Student: What surface does this nanobody cover on its target, a thioredoxin family protein from Erysipelothrix sp.?

Target: MKTLLFPTGKHLVEVPCNTCDATYSLSEVAHRVAQKFENIEYHLLPMDEQLPEIAKAWDVTQVPALVLIDEGEIVGKVHGYQPDEILELYIQAKMKEEIY

Starting nanobody: DVQLVESGGGLVQPGGSLRLSCAASGRTSSIFATGWFRQAPGKEREFVVAISRSGGIKDAVSLEGRFTISRDNAKNTVYLQINSLRPEDTAVYYCASLAGDPDDDSDDEGYSYYWGQGTLVTVSS

Tutor: It covers a helix bearing target residues E85, I86, L89, Y90 and A93, a strand running from I74 to H79, and the loop between them. Numbering is sequential along each chain, with no antibody scheme. Both the structures and the binding changes come from computer prediction, not measurement.

Student: The binder's D104, in CDR3, has no lasting contact with the target. Does D104S tend to improve or spoil predicted binding?

Tutor: It seems to do neither. Serine finds no partner either, so the starting nanobody remains the working design.

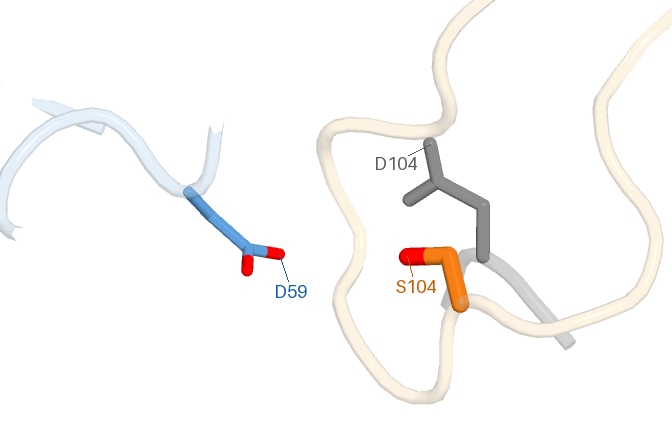
D104S near the target's D59, with the old side chain gray, the new one orange and target residues blue. Throughout, dashed lines are the polar contacts of just the one model drawn; the description keeps to bonds found in a majority of the models.

Student: D101, also in CDR3, hydrogen-bonds to the target's H79. Compared with the working design, does D101L improve binding?

Tutor: No, predicted binding declines, and the binder's placement becomes uncertain. Leucine's side chain cannot hydrogen-bond and may suit this polar spot poorly.

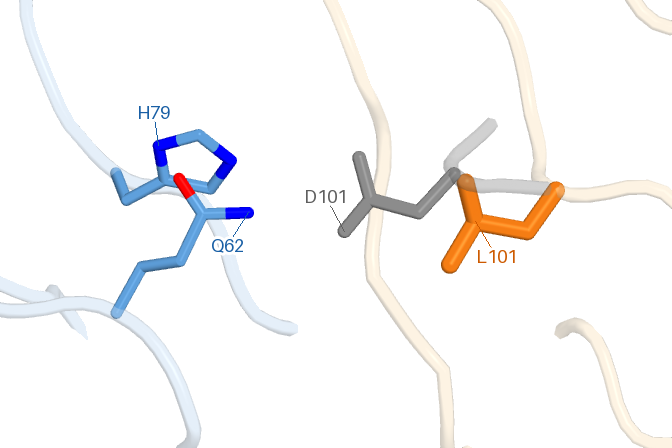
D101L beside the target's Q62 and H79.

Student: G110 in CDR3 only grazes the target's K77 and H79. Does G110Q reduce affinity?

Tutor: No, predicted affinity stays about level. Glutamine lies against both residues and hydrogen-bonds to the target's T61 and the backbone of T61 and Q62. There is room here, but those bonds may only repay the cost of shedding water.

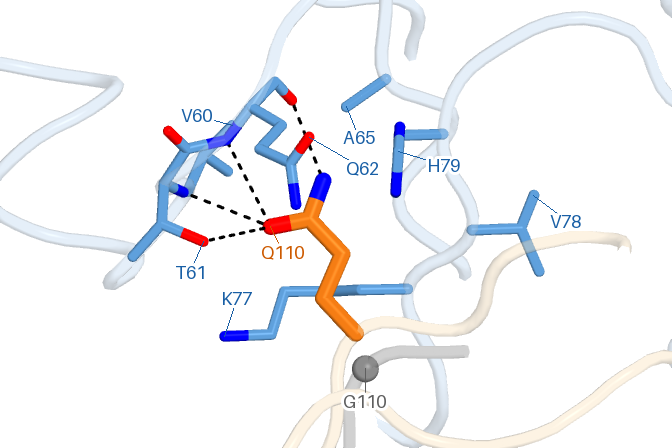
G110Q among the target's T61, Q62, K77 and H79.

Student: A33 in CDR1 just brushes the target's I86. Could A33W give a tighter hold?

Tutor: No, the predicted hold is far looser, with no reliable pose. Tryptophan is probably too bulky to sit so near the helix.

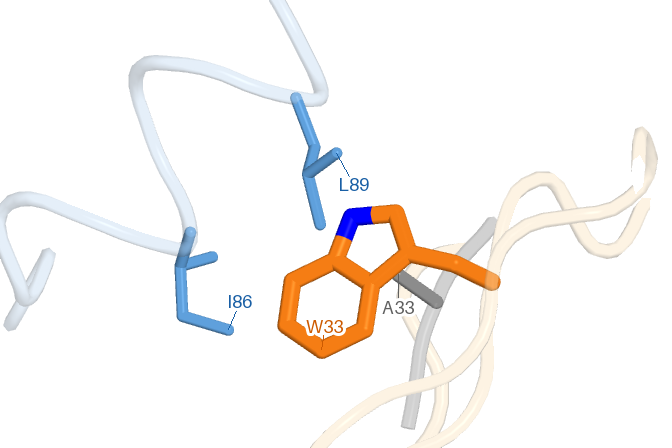
A33W facing the target's I86 and L89.

Student: What do A33M and G110N together do to binding? Both replace small residues with only glancing contacts.

Tutor: They tend to spoil it in the prediction, and the pose is unsettled. Methionine might crowd the helix, but this variant cannot separate the two swaps.

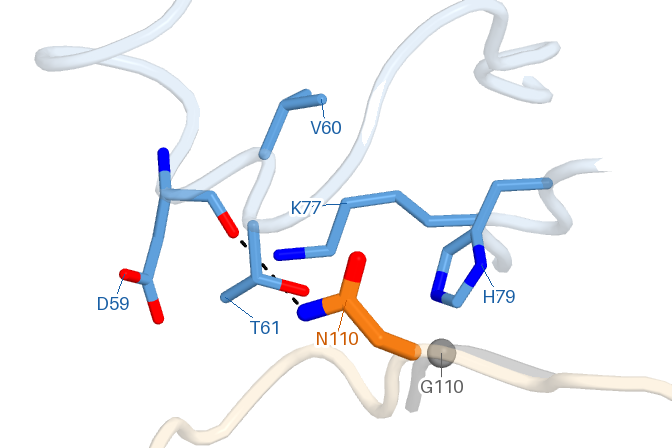
G110N near the target's T61, K77 and H79.

Student: In CDR3, Y111 pairs its backbone with the target's K77 and H79 and leans on Y90. Y113 rests on the target's Y81, Q82, P83 and I86. Does Y111F with Y113D beat the working design?

Tutor: No, predicted binding falls sharply, and no dependable pose emerges. The pair removes a hydroxyl at one site and trades a ring for a charge at the other, and either could matter.

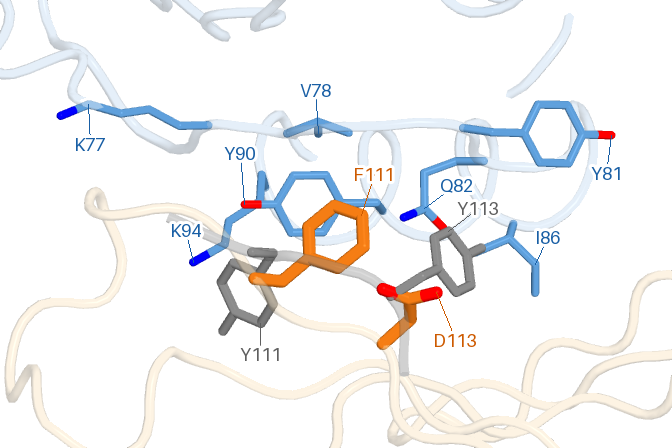
Y111F and Y113D with the target's K77, Y81, Q82, I86 and Y90.

Student: Does Y111F alone, at that same strand contact, reduce affinity?

Tutor: No, computed affinity is essentially unchanged. Phenylalanine keeps the backbone bonds and the contact with Y90, so the hydroxyl looks dispensable. That points to Y113D in the previous variant, plausibly because it puts a charge against the nonpolar P83 and I86.

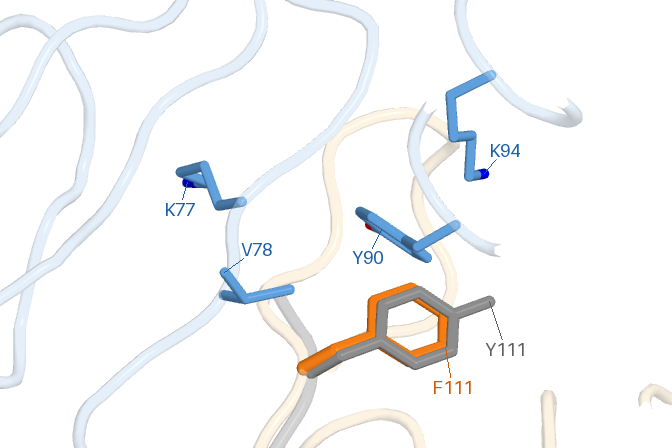
Y111F beside the target's K77, V78 and Y90.

Student: F32 in CDR1 sits against the target's L89, Y90 and A93, while G110 skims the strand. Could F32R with G110A tighten the hold?

Tutor: No, the modelled hold is much looser and the placement uncertain. I suspect the arginine, a charge on a greasy patch, though neither swap is tested alone.

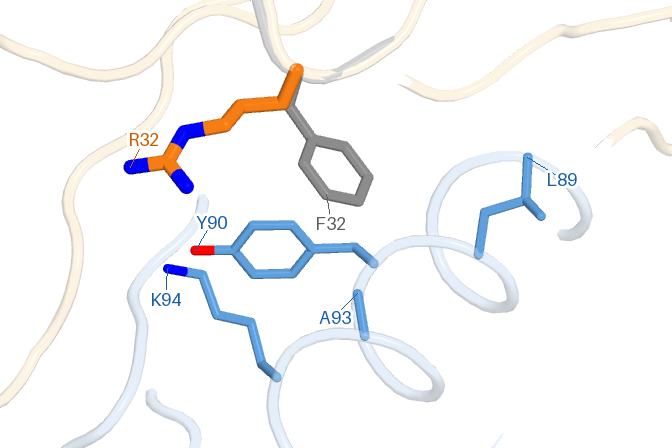
F32R, laid onto the earlier design's pose, near the target's L89, Y90 and A93.

Student: S54 in CDR2 makes no consistent contact, and G110 hardly reaches K77 and H79. Do S54D and G110M help or harm?

Tutor: They improve predicted binding, and this becomes the working design. M110 nestles against the target's V60, Q62, K77 and H79, while D54 merely grazes A93. Methionine filling that space is the likelier cause, though unproven. The bond from binder D101 to H79 disappears, so it is apparently not essential.

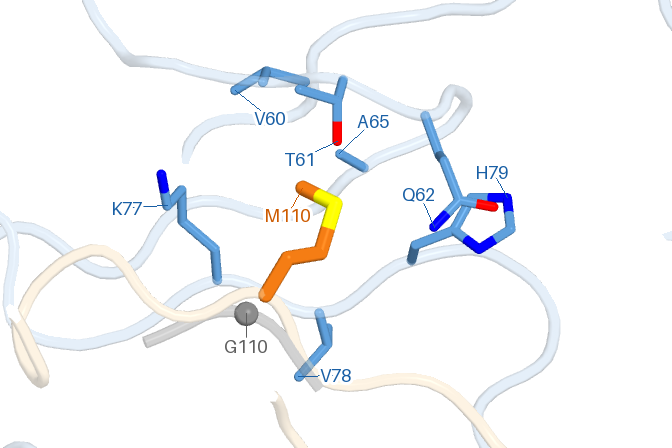
G110M among the target's V60, Q62, K77 and H79.

Student: A33 lightly touches the target's I86, and A50 in CDR2 presses on it. Does A33M with A50G improve on the new working design?

Tutor: No, predicted binding declines. M33 reaches the target's I86, L89 and Y90, while G50 barely meets the helix. Binder F47 gains I86, but F32 loses L89, L98 loses I86 and Y111 loses Y90. Methionine may be displacing useful neighbors, although the glycine could also cost something.

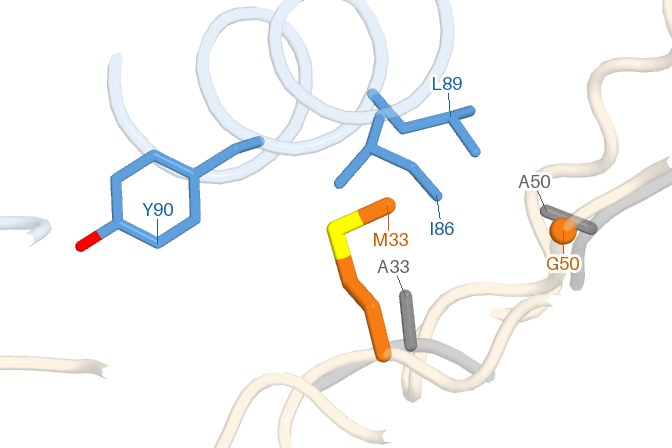
A33M and A50G against the target's I86, L89 and Y90.

Student: D108 in CDR3 now makes a backbone hydrogen bond to the target's K77. Does D108P reduce affinity?

Tutor: No, it raises predicted affinity and joins the working design. Proline keeps that bond and lies along the target's I74, V75, G76 and K77. Binder S106 gains a hydrogen bond to K77, though Y111 loses touch with Y90. The ring probably adds nonpolar contact while steadying the loop.

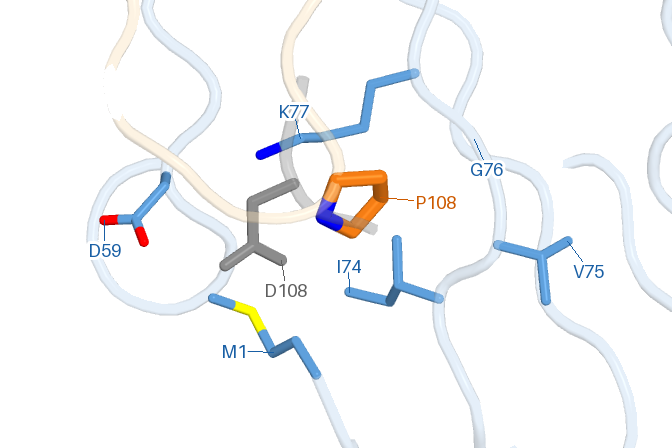
D108P along the target's I74, V75, G76 and K77.

Student: D105 in CDR3 has no regular partner, and Y113 now covers the target's Q82, P83 and I86. Could D105S with Y113I give a tighter hold?

Tutor: Yes, a much tighter predicted hold, and both are carried forward. I113 sits on P83 and I86, and binder Y111 regains Y90. A compact hydrophobic side chain may let the loop settle better. S105 makes no stable contact, but removing a charge from this acidic loop could contribute too.

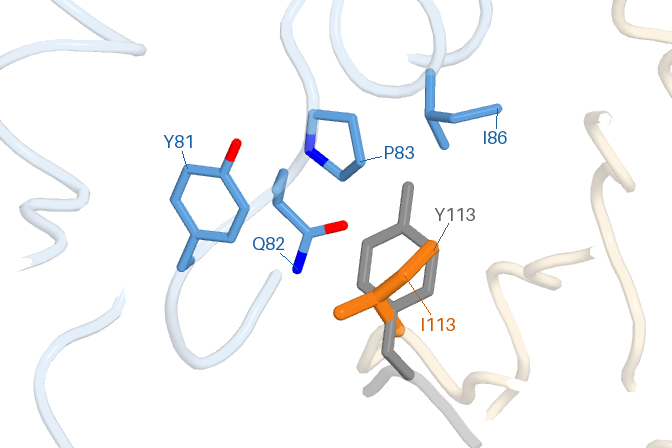
Y113I beside the target's Q82, P83 and I86.

Student: L98 in CDR3 contacts the target's I86 and Y90, and Y111 holds the strand and Y90. Do L98Y and Y111M improve or spoil binding?

Tutor: They spoil it badly in the prediction. Yet M111 keeps the backbone bonds and Y90, and Y98 adds the target's V78 and Q82 to leucine's partners. The contacts don't explain the drop.

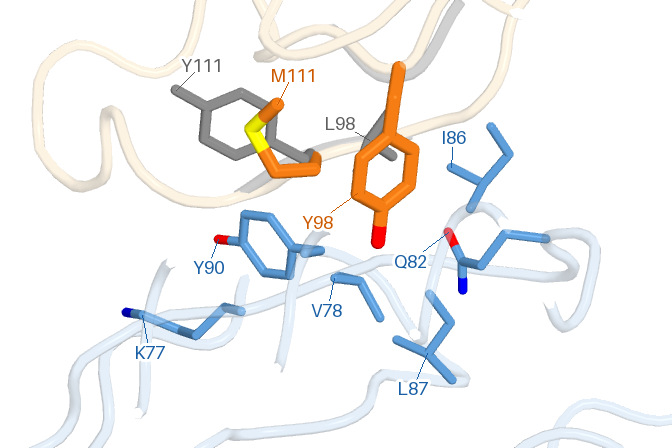
L98Y and Y111M with the target's K77, V78, Q82, I86 and Y90.

Student: E109 in CDR3 is only just in reach of the target's K77 and Y90. Does E109Q outdo the working design?

Tutor: No, predicted binding is on a par, so E109 stays. Glutamine makes the same faint contacts, suggesting this charge matters little.

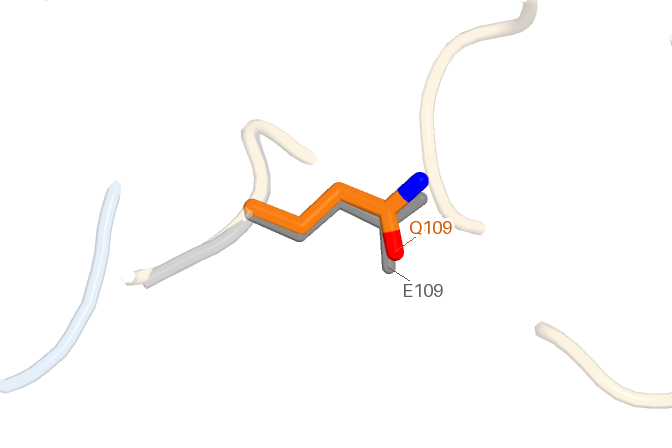
E109Q, with no target residue close enough to draw.

Student: S112 in CDR3 brushes the target's H79 and Q82, and I113 rests on P83 and I86. Does S112F with I113K reduce affinity?

Tutor: Yes, predicted affinity drops steeply, and the binder has no trustworthy pose. Lysine, like aspartate earlier, brings a charge to a nonpolar spot, though phenylalanine may also crowd the target.

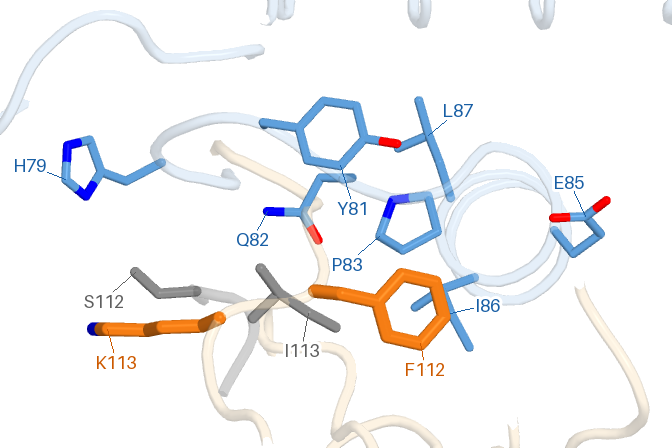
S112F and I113K, laid onto the earlier design's pose, near the target's H79, Q82, P83 and I86.

Student: F32 covers L89, Y90 and A93, and I113 covers P83 and I86. Could F32L with I113V tighten the hold?

Tutor: No, the expected hold stays similar, and neither is kept. L32 retains only Y90, and V113 touches Q82 and P83. Elsewhere, binder D104 and S112 gain hydrogen bonds to the target's T61 and H79, respectively, and other contacts shift. Smaller hydrophobic residues seem tolerated, perhaps because those gains offset the losses.

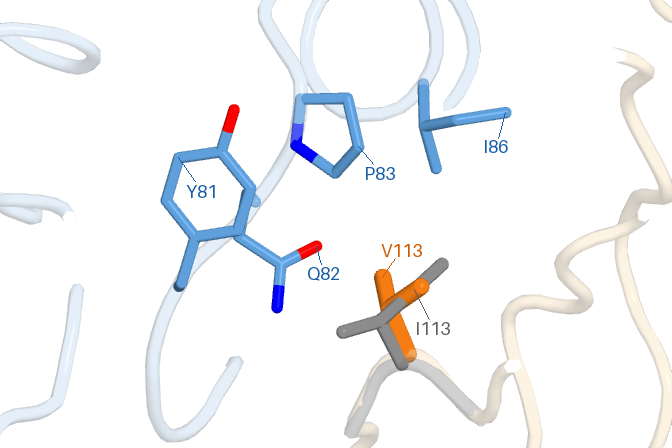
I113V near the target's Q82, P83 and I86.

Student: Back at L98, against the target's I86 and Y90, does L98F help or harm?

Tutor: It harms predicted binding. Like tyrosine, phenylalanine keeps those partners and adds V78 and Q82. Both variants with a ring here fare worse, so I infer that the space between strand and helix fits leucine better, despite its fewer contacts.

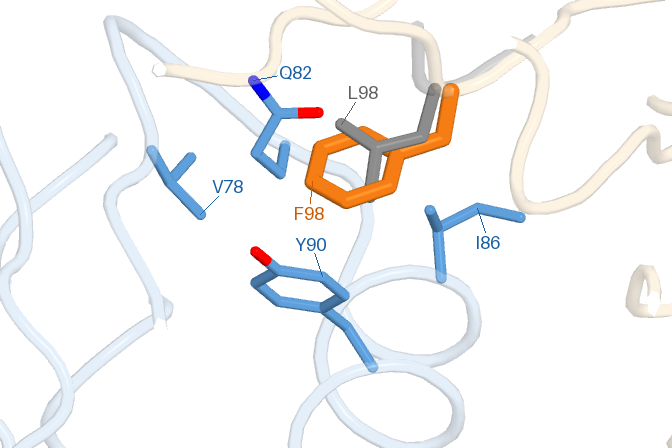
L98F among the target's V78, Q82, I86 and Y90.

Student: Which design comes out best overall?

Tutor: The one carrying S54D, D105S, D108P, G110M and Y113I. Its predicted binding is far better than the start's, and its modelled interface is confident.

Final nanobody: DVQLVESGGGLVQPGGSLRLSCAASGRTSSIFATGWFRQAPGKEREFVVAISRDGGIKDAVSLEGRFTISRDNAKNTVYLQINSLRPEDTAVYYCASLAGDPDDSSDPEMYSIYWGQGTLVTVSS

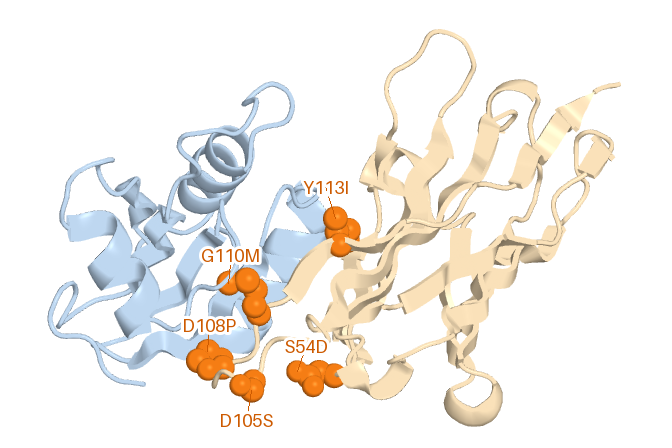
The final complex, with the target pale blue, the binder pale orange and the changed side chains as orange spheres.

Student: So what does this target want from a binder?

Tutor: The predictions favor hydrophobic cover over the helix and the adjoining P83: binder F32 on L89, Y90 and A93, leucine at 98 on I86 and Y90, and a compact residue such as isoleucine at 113. Framework residues F37, F47 and W115 extend that cover, and binder K58 forms a salt bridge with the target's E88.

Along the strand, they favor backbone pairing from binder position 111, with tyrosine or phenylalanine, plus proline at 108 and probably methionine at 110. Position 101 seems to need a polar side chain, and its aspartate ends up bonded to the target's Q62.

They argue against bulk at 33, aromatic rings at 98 and, judging from paired swaps, charges at 32 or 113. Extra contacts alone do not ensure better predicted binding.